# Shaping a minibinder against a MerR family regulator

The target is a MerR family transcriptional regulator from Polaribacter, or possibly one domain of it.

Target sequence: MEYNIIASPLANSTYLQNIDYLEMHWSEKEVINFITKVSDIIIILKLSPETFKKWEKDKTIHKVEVLKQITLYYQIATKDVELLLFFNNLQDPNKLNEFLQ

Starting binder: KIEELKEALRNLKLAESSVFFFQIRKFEKELAEYKEAEKKASKKGESEAAVAKAFRRAFRKVKKEVRKKYKEDQKDFEKEEKELKKELKKLKKQ

This is the structural model for those sequences.
Amino acid sequence: MEYNIIASPLANSTYLQNIDYLEMHWSEKEVINFITKVSDIIIILKLSPETFKKWEKDKTIHKVEVLKQITLYYQIATKDVELLLFFNNLQDPNKLNEFLQ
Amino acid sequence: KIEELKEALRNLKLAESSVFFFQIRKFEKELAEYKEAEKKASKKGESEAAVAKAFRRAFRKVKKEVRKKYKEDQKDFEKEEKELKKELKKLKKQ
């Protein structure tokens, strides 16, 4: 079974925001790695979304490290995988809870 | 019917997600072009600095294009989603 990938508006905006962050504070290499790894992760999620571990605070949410600085949070539904946000791990961790409520 | 509106909302979310995939495909295309250009420059012993500079310019243009499309499309999606949710709420009160 192949899942459809749904990207929330927050996932879309944080994808772009993290590209800007990596360009500004890291390097082109990190931008390239981020884009490549997101694409690879999406391929996995379409087929085997249970591959990545569950978030400790809400077991209905999964997380996967894209880069050391950036984690993707997503949920699995019957036909769909919903991307929730690309979280910059250097942010206040309480903001993660606010976004996912 | 409530189920028809729920399916319409799911389909709207899928259509909105196509903007996200448009972004990914545009960035992937630029990366592929960059890798090919870098490979050619390396084989000819040419400067990779010029290839990197061209990539930075092209990537900046793609970023502008992607942001413009997202901003334009998001406004339309938000309007349609609001209308579908309003109708669904109305039917649930019946």

All structures and binding effects described here are computed, and none has been measured.

## Helix 1, from the target's strands to Y15

The first step makes K6E, S17T and F27Q in the binder, and predicted affinity is much lower. F27, on helix 1, lies against the target's Y15, L16, I19 and I35. Glutamine hydrogen-bonds to Y15 and still reaches I35, but leaves L16 and I19. Position 6 stays off the interface and T17 keeps the serine's contacts, so the likeliest cause is a polar amide replacing a ring on a hydrophobic patch.

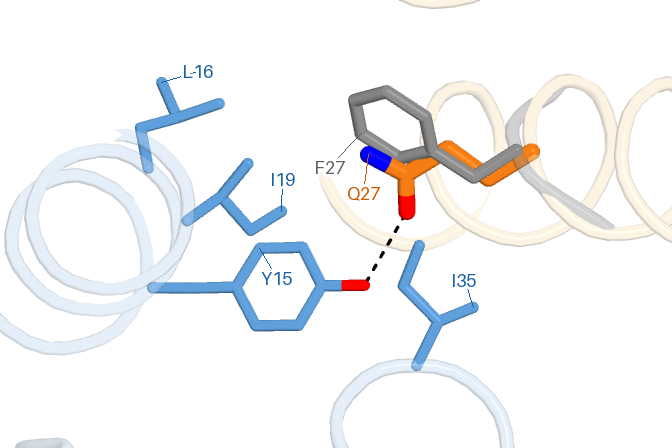
F27Q beside target Y15, L16, I19 and I35, with the old side chain gray, the new one orange and the target's residues blue. Throughout, dashed lines are the polar contacts of just the one model drawn; the description keeps to bonds found in a majority of the models.

R10Y, S17T and R56K together are predicted to boost binding, and this design becomes the current lead. Y10 trades arginine's salt bridge with target D80 for a hydrogen bond and lays its ring against I6. T17, like serine, touches target I6 and hydrogen-bonds to the backbone of A7. On helix 2, K56 stays against target E28 without the old salt bridge. Extra cover for I6 may help, but the credit belongs to the trio.

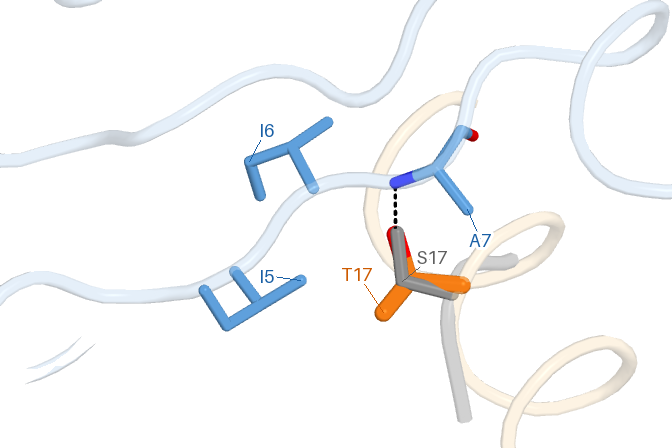
S17T next to target I5, I6 and A7.

## Where the two helices meet I19 and I35

With F27V, L31I and F59R, the binder is predicted to bind far more weakly. The small V27 reaches only target I35, while I31 preserves leucine's contacts with I32 and I35. R59, on helix 2, gives up the target's I19, V31 and I35 for a salt bridge with E23. Both rings have left I19, and an ion pair seems a poor substitute for that nonpolar cover.

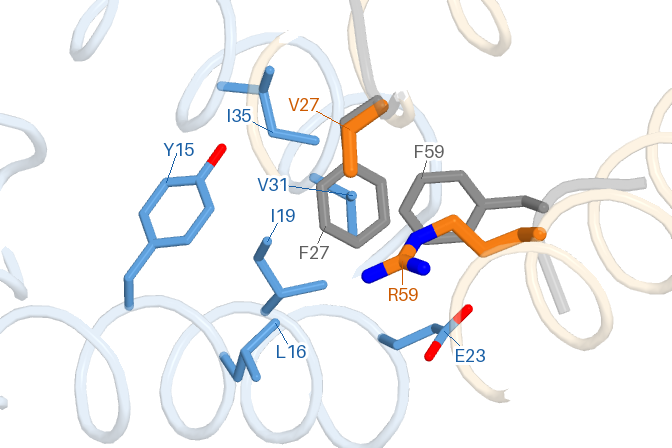
F59R and F27V with target Y15, L16, I19, E23, V31 and I35.

The next step, A52I with F59G, comes out about level in the prediction, so the current lead stays. Glycine loses all of F59's contacts, while isoleucine settles against target E28 and K29, where alanine only grazed E28. Either the new contact compensates, or F59 matters less than its size suggests.

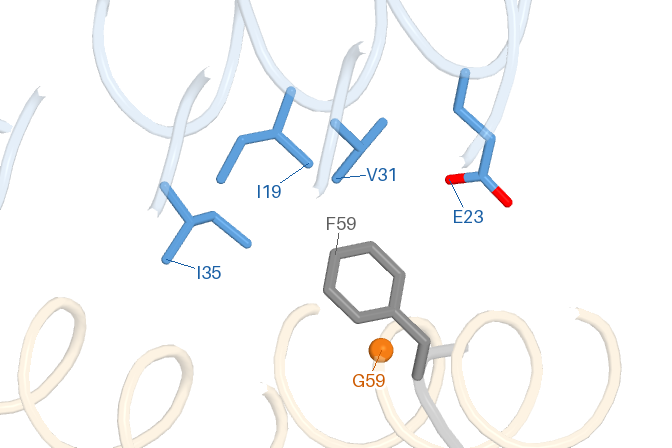
F59G near target I19, E23, V31 and I35.

For E16V, F27W and K63R, the predicted effect is negative. V16 touches the target from A7 to P9 and at N12, but the hydrogen bonds that glutamate made to N12 are gone. W27 holds Y15, I19 and I35 and misses L16. R63 keeps lysine's salt bridge to target D20 but drops the one to E23. Any of these losses could contribute.

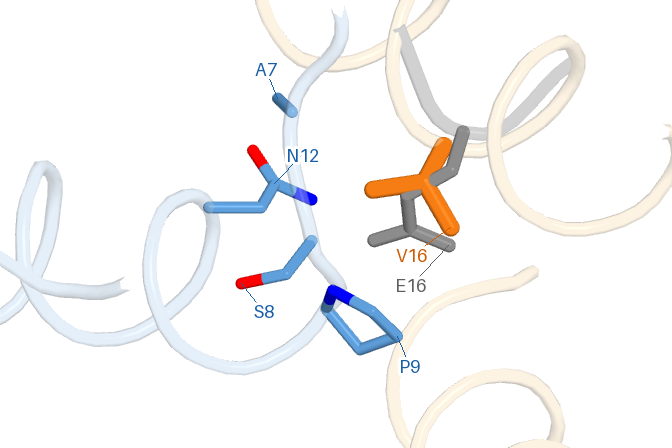
E16V alongside target A7, S8, P9 and N12.

## Around the target's L16

K35Q and V66I are predicted to diminish binding. The binder's K35 only brushed target T36, and glutamine makes no lasting contact. On helix 2, I66 sits more loosely on target L16 than valine did, and binder Q23 and Y70 also slip off L16, though K63 moves onto it. The larger branched side chain may unsettle its neighbours, but these small shifts offer only a tentative explanation.

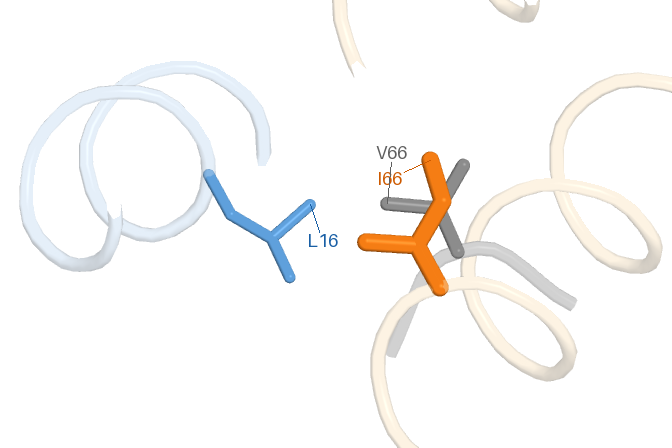
V66I beside target L16.

Pairing F27Y with K56E also lowers predicted affinity. Tyrosine keeps target Y15, I19 and I35 but, like tryptophan, loses L16. E56 puts a negative charge close to the target's E28, where lysine had rested. Charge repulsion and a poorer ring fit are both plausible costs.

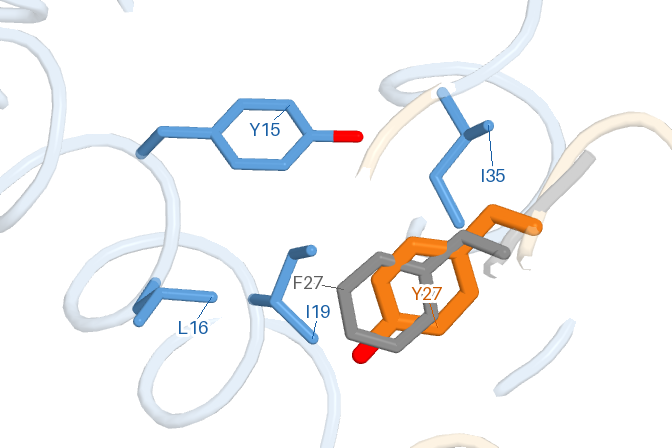
F27Y among target Y15, L16, I19 and I35.

## The strand edge and the target's S39

A design with T17M and Y34M comes out far behind in the prediction. Methionine lies against target I5 and I6, but has no hydroxyl to continue threonine's hydrogen bond to the A7 backbone. Next door, binder E16 loses its contact with P9 and a hydrogen bond to N12. M34 lets go of target I32, which tyrosine touched. The strand edge appears to prefer a small polar partner, although the change at 34 may share the blame.

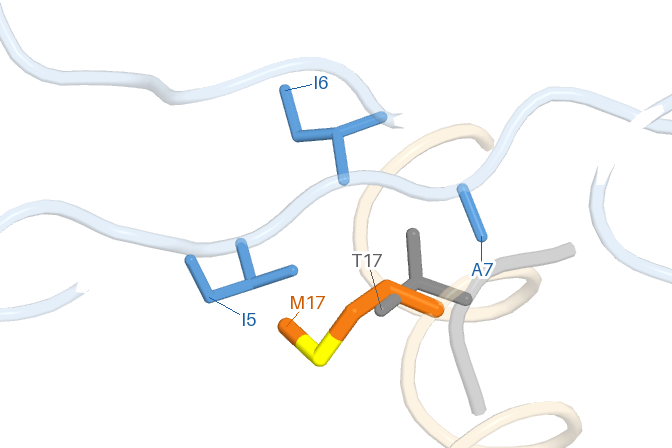
T17M against target I5, I6 and A7.

L14S, E28D and R67L leave predicted affinity essentially unchanged and are not carried forward. L14 was only skimming target I6, so serine forfeits little. The shorter D28 still hydrogen-bonds to target S39. L67 exchanges a salt bridge with target D20 for nonpolar contact with L16, and binder Y10 loses its hold on D80. Neither link to an aspartate seems indispensable.

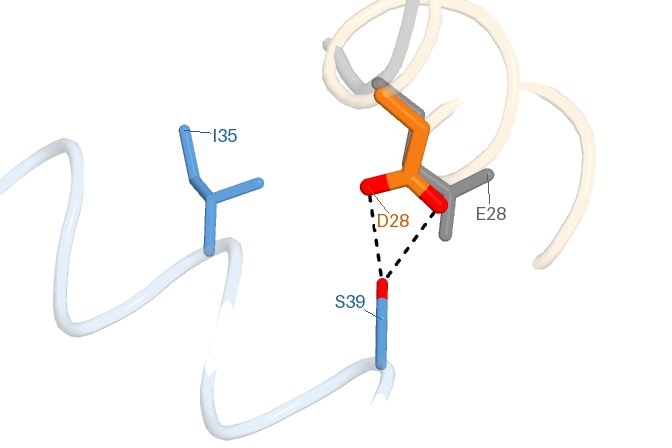
E28D with target I35 and S39.

## The aromatic face of helix 1

Next come F27W, K35T and V66Y, with a strongly negative predicted effect. This time W27 touches only target I19 and I35, losing both Y15 and L16. Y66 abandons valine's contact with L16, and T35 stays clear of T36. Binder Q23 also parts from N12 and L16. The bulkier rings apparently fail to fit, leaving this stretch of target helix less well covered.

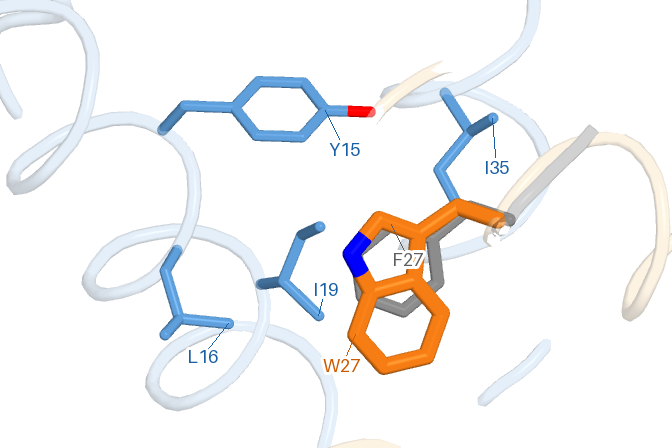
F27W near target Y15, L16, I19 and I35.

Predicted affinity is far lower with F20I, F27Y and A52N. The binder's F20 fills a pocket between the target's helices and strands, lined by A7, N12, Y15, I42, L83 and F86. Isoleucine retains only A7, Y15 and F86, which suggests it is too short to fill the space. Y27 again misses L16, and N52 loses alanine's faint contact with target E28.

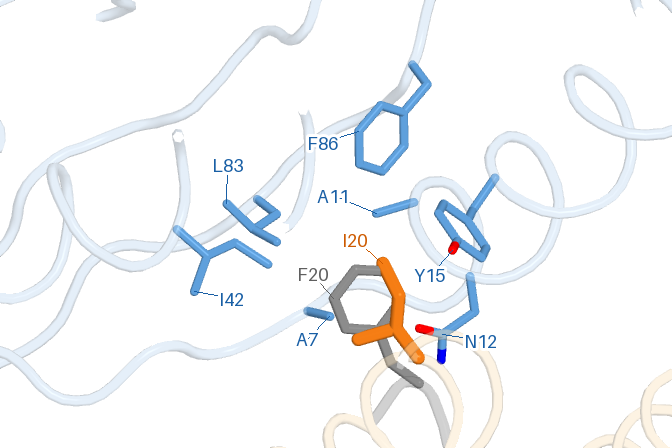
F20I with target A7, A11, N12, Y15, I42, L83 and F86.

## Along the target's helices, from N12 to I42

K13H, Q23D and E28K are predicted to diminish binding sharply. Histidine loses lysine's salt bridge to target E82 and scarcely reaches I6. The short, charged D23 only grazes target N12 and L16, where glutamine hydrogen-bonded to the former and leaned on the latter. K28 touches target S39 without glutamate's hydrogen bond. Each site gives something up, so no single culprit stands out.

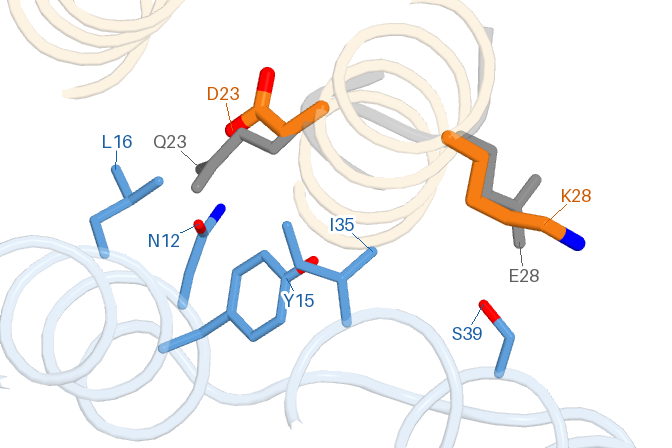
Q23D and E28K with target N12, Y15, L16, I35 and S39.

The step combining K13Q, F27Q and Y70F falls far behind in the prediction. The modelled binder has no reliable placement, so new contacts cannot be read. The mutations remove the charge that paired with target E82, the ring over L16 and I19, and the hydroxyl of a tyrosine lying along N12, S13 and L16. Which matters most is unclear.

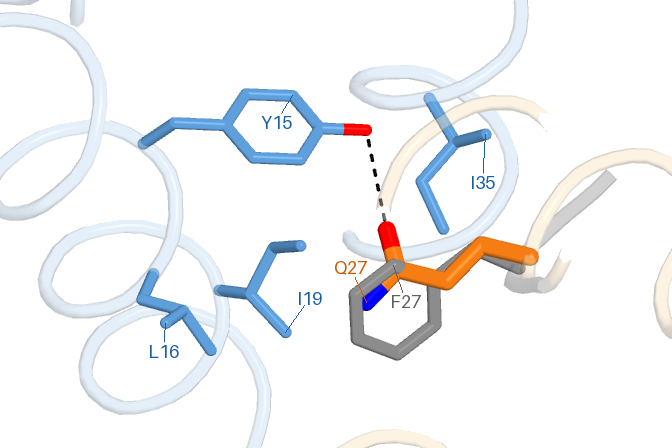
F27Q with target Y15, L16, I19 and I35.

After L14W, F21L and E28K, the binder is predicted to bind much more weakly. W14 finds target N4, but L21 loses the ring's contacts with I5 and I42. K28 only skims target I35 and S39, without the hydrogen bond. Leucine probably lacks the reach to span the target's strand and helix, though the charge reversal at 28 could also be costly.

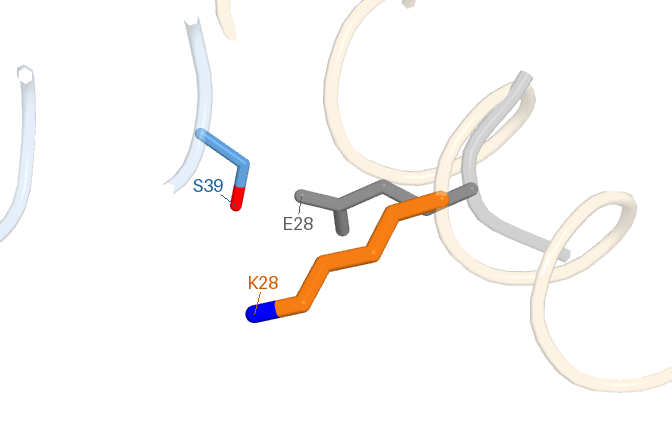
E28K beside target S39.

With Q23M and R67E, predicted affinity is higher, and the pair joins the current lead. Methionine gives up glutamine's hydrogen bond to target N12 but lies along N12, Y15 and L16, a good match for a flexible nonpolar chain. E67 touches L16 as binder V66 leaves it, yet replaces the salt bridge to target D20 with a nearby like charge. That makes M23 the more plausible source of the gain, though neither mutation is tried alone.

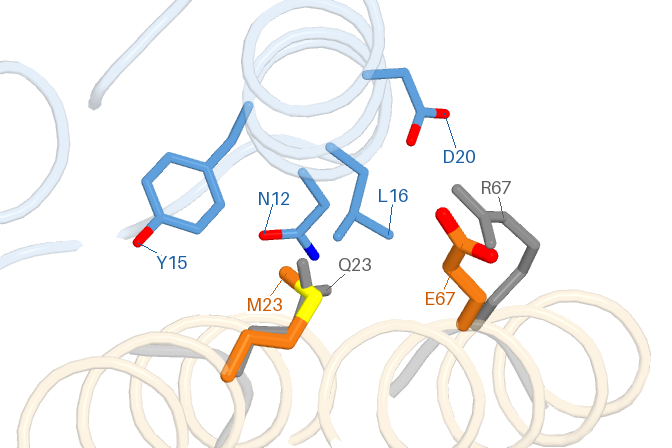
Q23M and R67E around target N12, Y15, L16 and D20.

## The span from I5 to S39

The predicted effect of L14M, T17L and F21Y is large and negative. L17, like methionine earlier, touches target I5 and I6 but loses the hydrogen bond to the A7 backbone. Y21 leaves target I42 and only brushes I5 and K46, perhaps because its hydroxyl fits that nonpolar spot badly. M14 drops leucine's already marginal contact with I6.

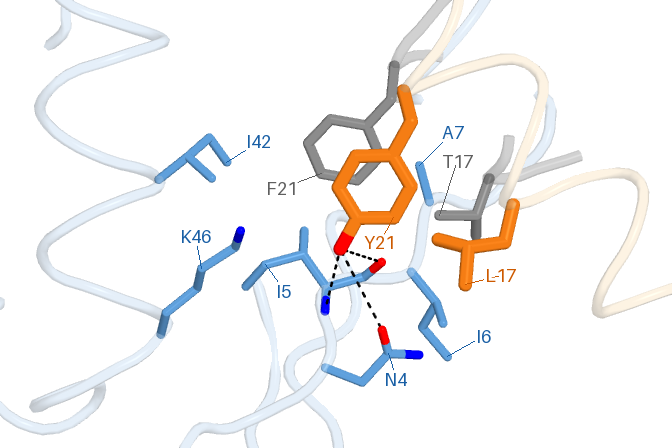
T17L and F21Y with target N4, I5, I6, A7, I42 and K46.

F27Q with E28K comes out well behind the current lead in the prediction. Q27 hydrogen-bonds to target Y15 and touches I35, but again leaves L16 and I19, and binder F59 also comes away from I19. K28 does hydrogen-bond to target S39 here, so loss of that bond cannot explain this result. The exposed hydrophobic patch is a better candidate, possibly along with the reversed charge.

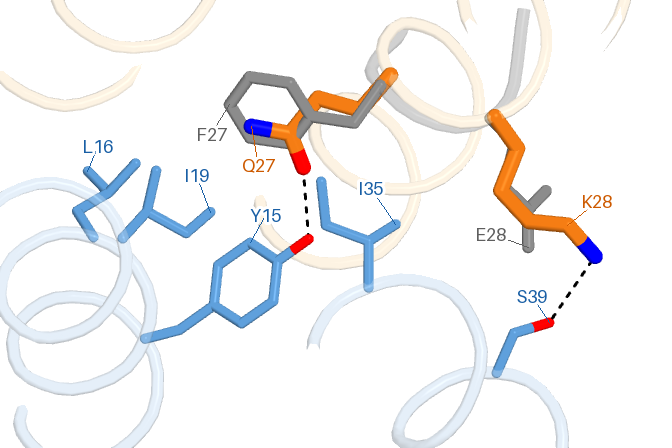
F27Q and E28K with target Y15, L16, I19, I35 and S39.

## The whole interface

The best design carries R10Y, S17T, Q23M, R56K and R67E. It is predicted to bind much more tightly than the starting binder, and its interface is modelled with confidence.

Final binder: KIEELKEALYNLKLAETSVFFFMIRKFEKELAEYKEAEKKASKKGESEAAVAKAFKRAFRKVKKEVEKKYKEDQKDFEKEEKELKKELKKLKKQ

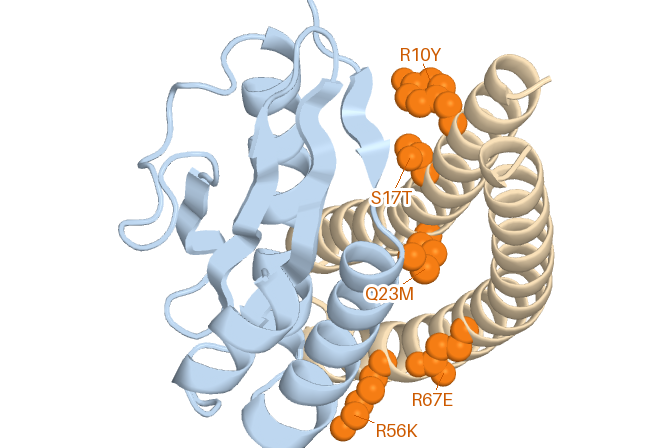
The final complex, with the target pale blue, the binder pale orange and side chains that differ from the start as orange spheres.

Mutations always come in groups here, so preferences at single positions are inferences. The predictions favor a hydrophobic face on binder helix 1: F20 in the pocket by target L83 and F86, F21 across I5 and I42, M23 along Y15 and L16, and F27 over Y15, L16, I19 and I35. Every design that replaces one of those phenylalanines falls behind, even with another aromatic residue.

Around that core, the predictions favor serine or threonine at binder position 17 to hydrogen-bond with the target's A7 backbone, Y10 and K13 beside target I6, and an acidic residue at 28 facing target S39. On helix 2, the best design keeps K63 paired with target D20 and E23, and Y70 along N12, S13 and L16. Binder positions 59 and 67 look more forgiving. The choices to avoid, by these predictions, are long nonpolar side chains at 17, aspartate at 23, lysine at 28, glutamate at 56 beside the target's E28, and anything at 27 that uncovers the target's L16.